Client: Which surface does my 89-residue minibinder cover on this SpaA-like prealbumin fold domain-containing protein from Gordonia?

Target: MQGARVRLTNNETGAVTMVTAPADLTLNVGTYSYETISWPDGLRLISGSGTVELGLLGNHIQISFARIDDGGDRTGTLQVVKADRVTGAKLPGASFIVSTCSGDVLGWETTGEGGVVNREVAPGCYRVKETAAPKGYVPEGRSYTVDVSTDKVSTVTVYNTPVDHVTDRNPSGRTSLSSIPSGPVDRP

Starting binder: MKKRVIIYLAYDDEDLMLEMAKKTMKENPDVSIRAFKVLLPDGKKIPIAGMPASKNGKSVKELEKAGKKYIKSLNAKILKEYGDDDFEN

The two are predicted to dock like this:
């Protein structure tokens, strides 16, 4: 069989569904953890675990593979965390583009309920840029540079400020040109 | 209250992607697997393959037409922050 075995766990009920990917199925609404348990010989799992929310809309899960290299590929983990600047809560629904520092785009990711995305990459210099903020948050336009080392998790945490803490007249996700420094809590 | 979830496989090498798609279709002759790449806004391509296709008597031409529509739709949605089950054709 040329598929991958994936374990889905409903985080609210603990119910487990085993599925062979690629798959097209229906599940009760809820937040699911997924984990890739097995896959065909000769492949290395690049990405195959995380969380996904099935709420008002359906969703999708990508499981990624590379061929096992005879020379031994050396990788590290690039971890992107999205967090609320005020509360520290990890935020779903944020999207990022990941690229090398030379500008080669590797792809983009969207955070699930855990607010975290992990990606195995070759050691080196990477940039992470938000392409979509979670609903109700001010977009972050800054690119973050992170060095990834072999066999280590290199984490970049990107904060978003709730729109209610930056501007109180317009609760949309768009902030005016008169930008306010992050954390408008105190002004001497 | 149930919602659709699609789990698909991607491969970061085009030759690997085609190899895996061929093996899968050989094992499941009534099912087509779409092998495609997604075009990002900066012109880079990410290999994505292994989407299950509809079966139950669809002709090869019908599946091919659906595949072309799906690829166009997926590229557009990924460029616009794709996030839900828009695999309807």
């Amino acid at each position: 069989m040329q598929g991958a075995r994936v374990r889905l766990t409903n985080n609210e009920t603990g119910a487990v569904t085993m599925v062979t990917a690629p798959a097209d199925l229906t599940l009760n609404v809820g937040t699911y953890s997924y984990e890739t348990i097995s896959w065909p010989d000769g492949l290395r799992l690049i990405s195959g675990s995380g969380t996904v929310e099935l709420g008002l809309l359906g969703n999708h899960i990508q499981i990624s593979f590379a061929r096992i290299d005879d020379g031994g590929d050396r990788t590290g983990t690039l971890q992107v965390v999205k967090a609320d600047r005020v509360t520290g809560a990890k935020l779903p629904g944020a999207s990022f583009i990941v690229s090398t520092c030379s500008g080669d785009v590797l792809g983009w990711e969207t955070t699930g309920e855990g607010g975290v995305v992990n990606r195995e990459v070759a050691p080196g210099c990477y940039r992470v840029k938000e392409t979509a903020a979670p609903k109700g948050y001010v977009p972050e336009g800054r690119s973050y540079t992170v060095d990834v080392s072999t066999d280590k998790v290199s984490t970049v945490t990107v904060y978003n400020t709730p729109v209610d803490h930056v501007t109180d007249r317009n609760p949309s996700g768009r902030t005016s040109l008169s930008s306010i420094p992050s954390g408008p809590v105190d002004r001497p | 209250m149930k919602k659709r979830v699609i789990i698909y496989l991607a491969y970061d090498d085009e030759d690997l992607m085609l190899e895996m798609a061929k093996k899968t279709m050989k094992e499941n002759p009534d099912v087509s697997i779409r092998a495609f790449k997604v075009l990002l806004p900066d012109g880079k391509k990410i290999p994505i393959a292994g989407m299950p296709a509809s079966k139950n008597g669809k002709s090869v031409k019908e599946l091919e037409k659906a595949g072309k529509k799906y690829i166009k739709s997926l590229n557009a949605k990924i460029l616009k922050e794709y996030g839900d089950d828009d695999f309807e054709n």

Consultant: Mostly beta strands. The binder's first strand pairs with target residues 23 to 29 on one side and 59 to 65 on the other, while its first helix covers target Gln2, Leu43 and Arg67. All structures and outcomes here are computed predictions, with nothing measured in a lab.

Client: The first round combines V5N, Y8G and L16E. Binder Val5 sits among target Leu25, Leu27, Leu54 and Ile61, Tyr8 meets target His60, and Leu16 meets target Leu43, Ala66 and Arg67. What happens to affinity?

Consultant: Predicted affinity falls sharply, and no reliable binding pose emerges. Stripping away so much nonpolar contact is the likely cause, though no single edit can be blamed.

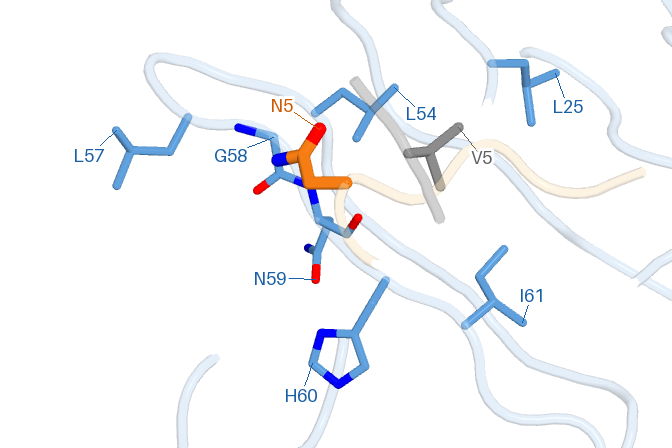
V5N laid onto the earlier pose near target Leu25, Leu54 and Ile61, with the old side chain gray, the new one orange and target residues blue. In every panel, a dashed line is a polar contact in that particular model; the text goes by what most predictions agree on, which may be fewer bonds.

Client: How do V5L, A10M and M20S change affinity? Binder Val5 occupies that nonpolar cluster, Ala10 touches target Gln62 and Ser64, and Met20 touches target Gln2, Pro40 and Leu43.

Consultant: They probably lower it, by the prediction. The binder shifts, and its Leu5 trades side-chain contact with target Leu25 for Asn59 and His60. Binder Met10 keeps the old partners, but Ser20 has no lasting contact, so the helix may have lost an anchor.

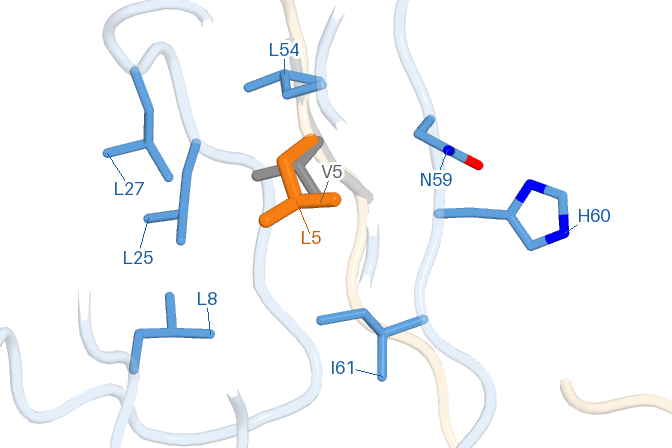
V5L among target Leu25, Leu27, Leu54 and Ile61.

Client: Binder Lys23 rests against target Gln2. Would K23R bind less well than the starting design?

Consultant: No, it is predicted to bind about as well. Arginine still reaches target Gln2, although binder Met20 no longer does. Either long, positive side chain seems acceptable, and lysine stays.

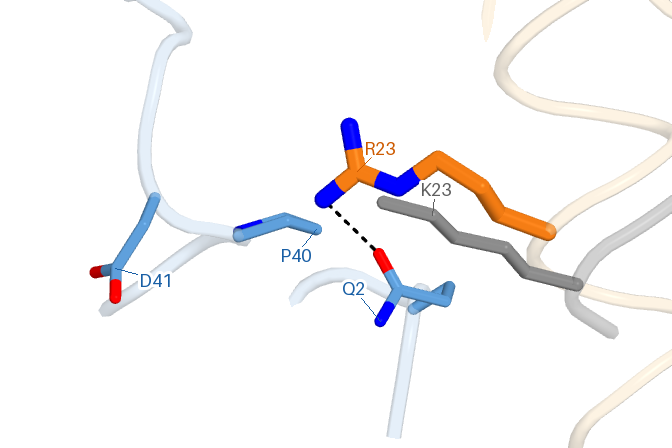
K23R near target Gln2, Pro40 and Asp41.

Client: Is L9M with K44N and D84N an upgrade or a downgrade? Binder Leu9 touches target Ala21, Pro22 and Ile63, while binder Lys44 and Asp84 have no regular target partners.

Consultant: Neither; a sideways move in predicted binding, so it isn't kept. The pose shifts, and binder Met9 also reaches target Gly3, Ala4 and Phe65, while both asparagines stay uninvolved. Wider contact need not mean a better design.

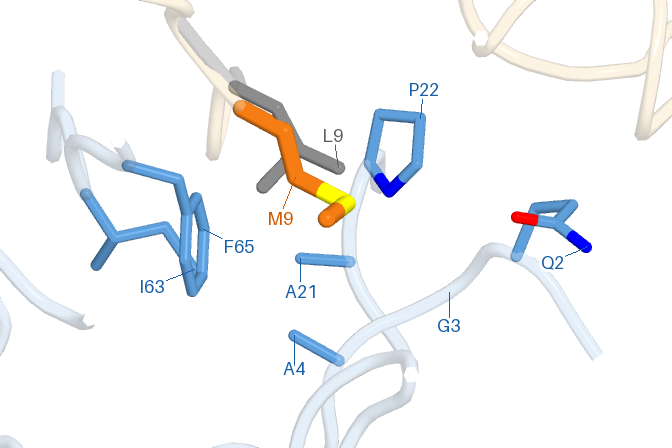
L9M beside target Ala21, Pro22, Ile63 and Phe65.

Client: Take V5L alone, replacing the valine in the target's leucine-rich cluster. Does it retain, exceed or fall short of the starting design's binding?

Consultant: It retains it in the prediction, and isn't adopted. Leucine again leaves target Leu25's side chain for Asn59 and His60, keeping the backbone bond. The earlier loss therefore probably involved A10M, M20S or the combination.

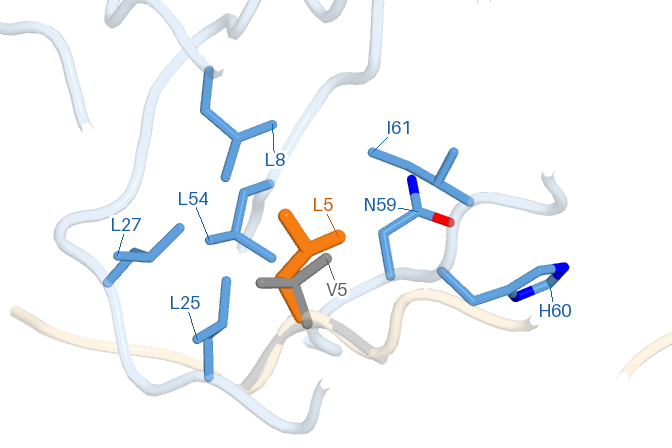
V5L with target Leu25, Leu27, Asn59 and His60.

Client: Binder Ala66, in the second helix, makes no consistent target contact. Is binding lower or higher after A66S?

Consultant: Higher, as modelled, making this the best design so far. Serine has no stable target contact either, but binder Tyr70 now meets target His60 and hydrogen-bonds to Gln62, and binder Met51 reaches target Asp24. The benefit looks indirect, perhaps from how the helix settles.

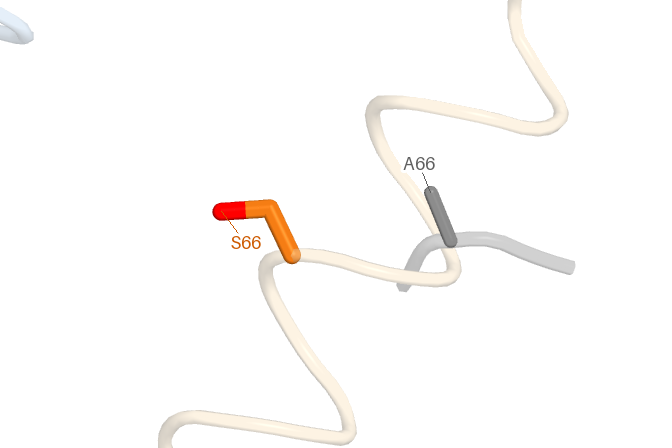
A66S, with the old binder laid onto the new pose and no target residue close enough to draw.

Client: With A66S carried forward, what happens to affinity on adding L18K? Binder Leu18, in the first helix, doesn't engage the target.

Consultant: Predicted affinity falls. Lysine doesn't engage it either, yet binder Arg4 loses its backbone pairing with target Asn59, and binder Ile6 leaves target His60. The new charge may disturb the binder's own packing.

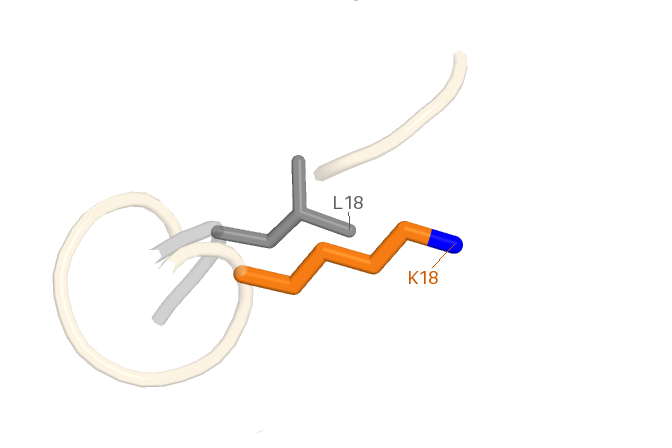
L18K, with no target residue within drawing range.

Client: Binder Tyr70 leans on target His60 and bonds to Gln62. How does Y70A change affinity?

Consultant: It is expected to lower it. Alanine makes neither contact, and binder Arg4 and Met51 also lose packing against target Asp24. Tyrosine's ring and hydroxyl plausibly suit this polar patch, beyond a methyl group's reach.

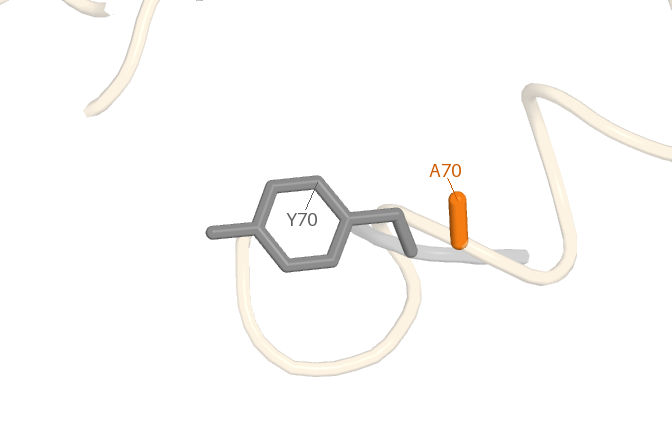
Y70A, with the old binder laid onto the new pose and no target residue near enough to show.

Client: Binder Lys3 pairs with target Leu27, touches Leu56 and Leu57, and hydrogen-bonds to Leu56's backbone. Would K3I bind less well than the best design so far?

Consultant: Yes, far less well in the prediction. Isoleucine keeps the strand pairing but loses the bond to the loop, settling against target Val29, Leu54, Gly55 and Asn59. Binder Val5 also loses target Ile61. Perhaps the branched side chain fits poorly in these surroundings.

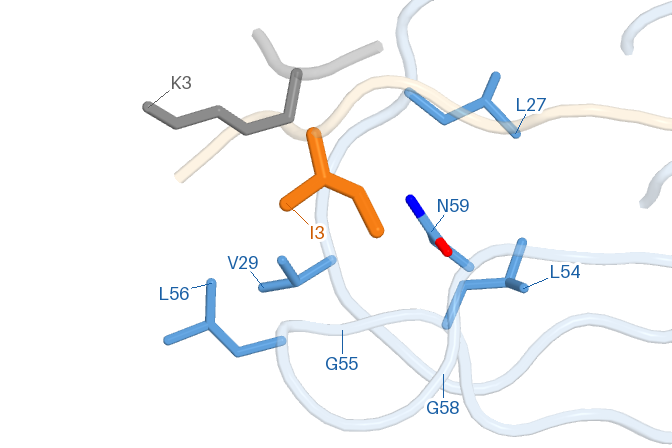
K3I near target Leu27, Val29, Leu54 and Leu56.

Client: Is K3I together with V5A and V31R an upgrade or a downgrade? Binder Lys3 holds that target loop, Val5 sits in the nonpolar cluster, and Val31 has no settled target contact.

Consultant: A predicted upgrade, and all three edits carry forward. Binder Ile3 touches target Val29, Gly55 and Asn59; Ala5 keeps its backbone bond and packs only against target Leu27; Arg31 stays off the interface. Positions 3 and 5 share a strand face, so alanine may make room for isoleucine, though an indirect effect of V31R can't be excluded.

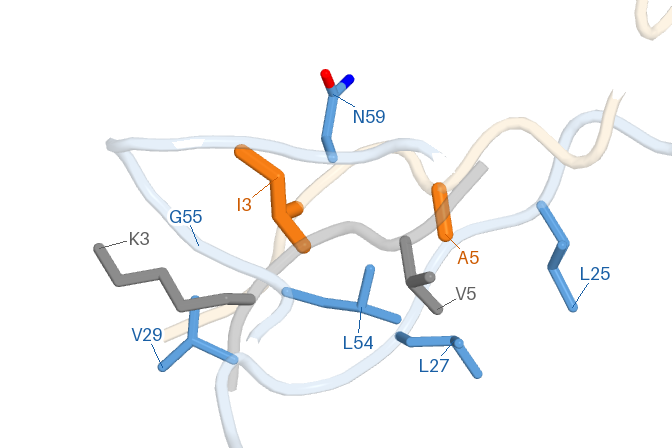
K3I and V5A near target Leu25, Leu27 and Val29, with the old binder laid onto the new pose.

Client: Binder Asp12 pairs with target Phe65's backbone and touches target Ala66. Is binding lower or higher after D12E?

Consultant: Predicted binding is higher, so this becomes the best design so far. Glutamate keeps those contacts and adds a hydrogen bond to target Arg67's backbone. Its extra methylene probably supplies the reach.

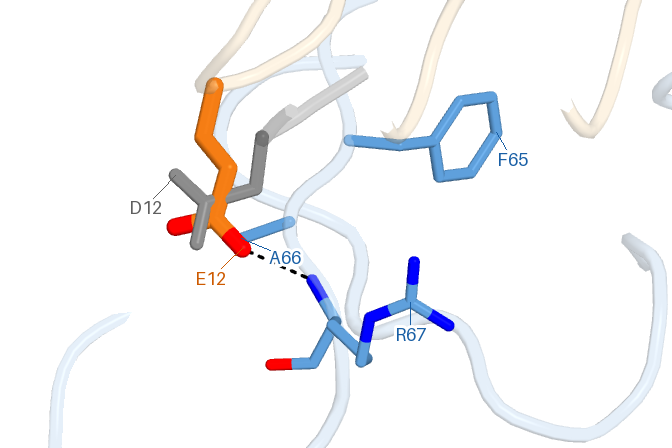
D12E beside target Phe65, Ala66 and Arg67.

Client: Binder Ile7 lies against target Ala21, Ile61 and Ile63. Does I7L retain, exceed or fall short of the binding of the best design so far?

Consultant: It falls short, as computed. Leucine keeps target Ala21 but swaps Ile61 and Ile63 for Val6 and Val19. Isoleucine's shape seems better at bridging the two flanking target strands.

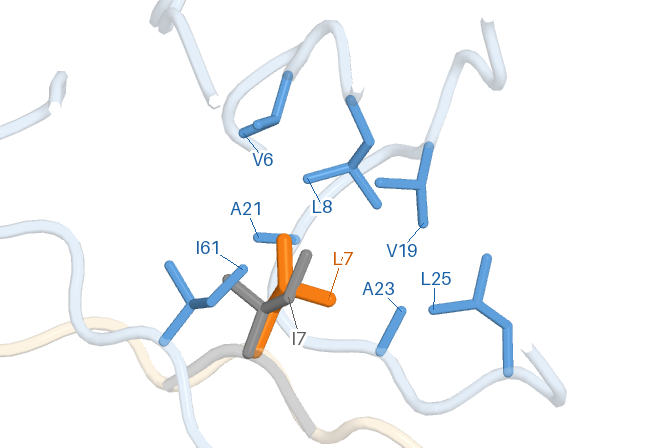
I7L among target Val6, Val19, Ala21 and Ile61.

Client: Binder Ala53, in a loop, touches target Asp24. What happens to affinity with A53H?

Consultant: Modelled affinity falls. Histidine keeps that contact and adds a backbone hydrogen bond to target Asp24, while binder Leu40 reaches target Trp108. These contacts don't explain the decline.

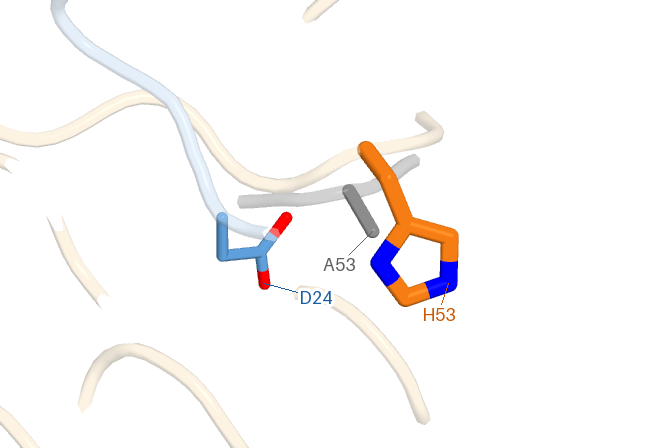
A53H beside target Asp24.

Client: Binder Arg4 forms a salt bridge with target Asp24, and its backbone bonds to target Asn59. How does R4N change affinity?

Consultant: It probably lowers it, the prediction says. The backbone bond survives, but the salt bridge becomes an ordinary hydrogen bond. A neutral amide is presumably a weaker partner for that carboxylate.

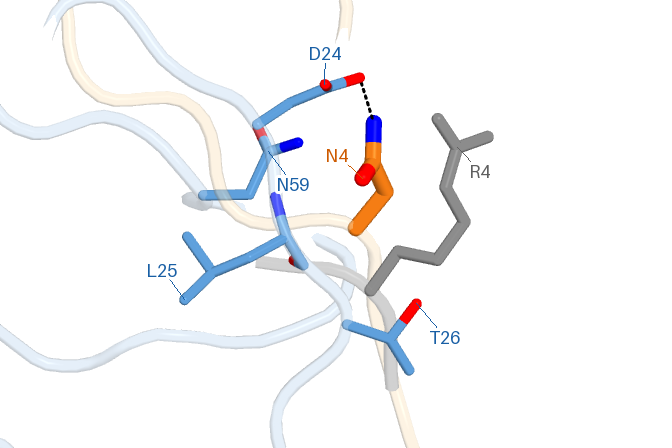
R4N near target Asp24, Thr26 and Asn59.

Client: Binder Met51 rests on target Pro22. Would M51R bind less well than the best design so far?

Consultant: Yes, predicted binding is far weaker. Arginine keeps target Pro22 and gains a salt bridge to Asp24, but binder Ala53 loses its contact there. Another positive charge near binder Arg4 may unsettle the loop.

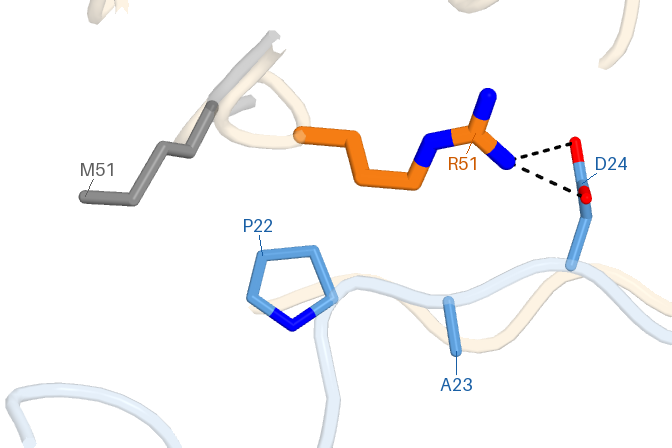
M51R near target Pro22, Ala23 and Asp24, with the old binder laid onto the new pose.

Client: Which design comes out best overall?

Consultant: The one from the D12E round, carrying K3I, V5A, D12E, V31R and A66S. It is predicted to bind far better than the start, with a confidently modelled interface.

Its sequence: MKIRAIIYLAYEDEDLMLEMAKKTMKENPDRSIRAFKVLLPDGKKIPIAGMPASKNGKSVKELEKSGKKYIKSLNAKILKEYGDDDFEN

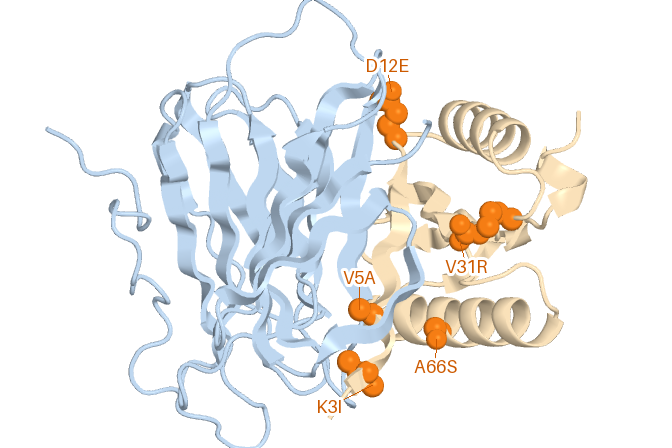
The whole final complex, with the target pale blue, the binder pale orange and side chains that differ from the start as orange spheres.

Client: So what does this target want from a binder?

Consultant: The predictions favor a strand, binder positions 1 to 12, with backbone bonds to target strands on both sides. It carries nonpolar side chains at 7 and 9, preferably isoleucine at 7, with Arg4 facing target Asp24 and Glu12 reaching target Arg67's backbone. Binder Ile3 is favored only in company with Ala5 and Arg31.

Around that strand, they favor binder Ser66, with Tyr70 against target His60 and Gln62, and binder Met51 and Ala53 beside target Pro22 and Asp24. Nonpolar binder Leu16 and Met20 cover target Leu43, though neither is tested alone.

They argue against stripping several nonpolar contacts together, putting a positive charge at binder position 18 or 51, or enlarging position 53 to histidine, even when the edit brings a new salt bridge or hydrogen bond.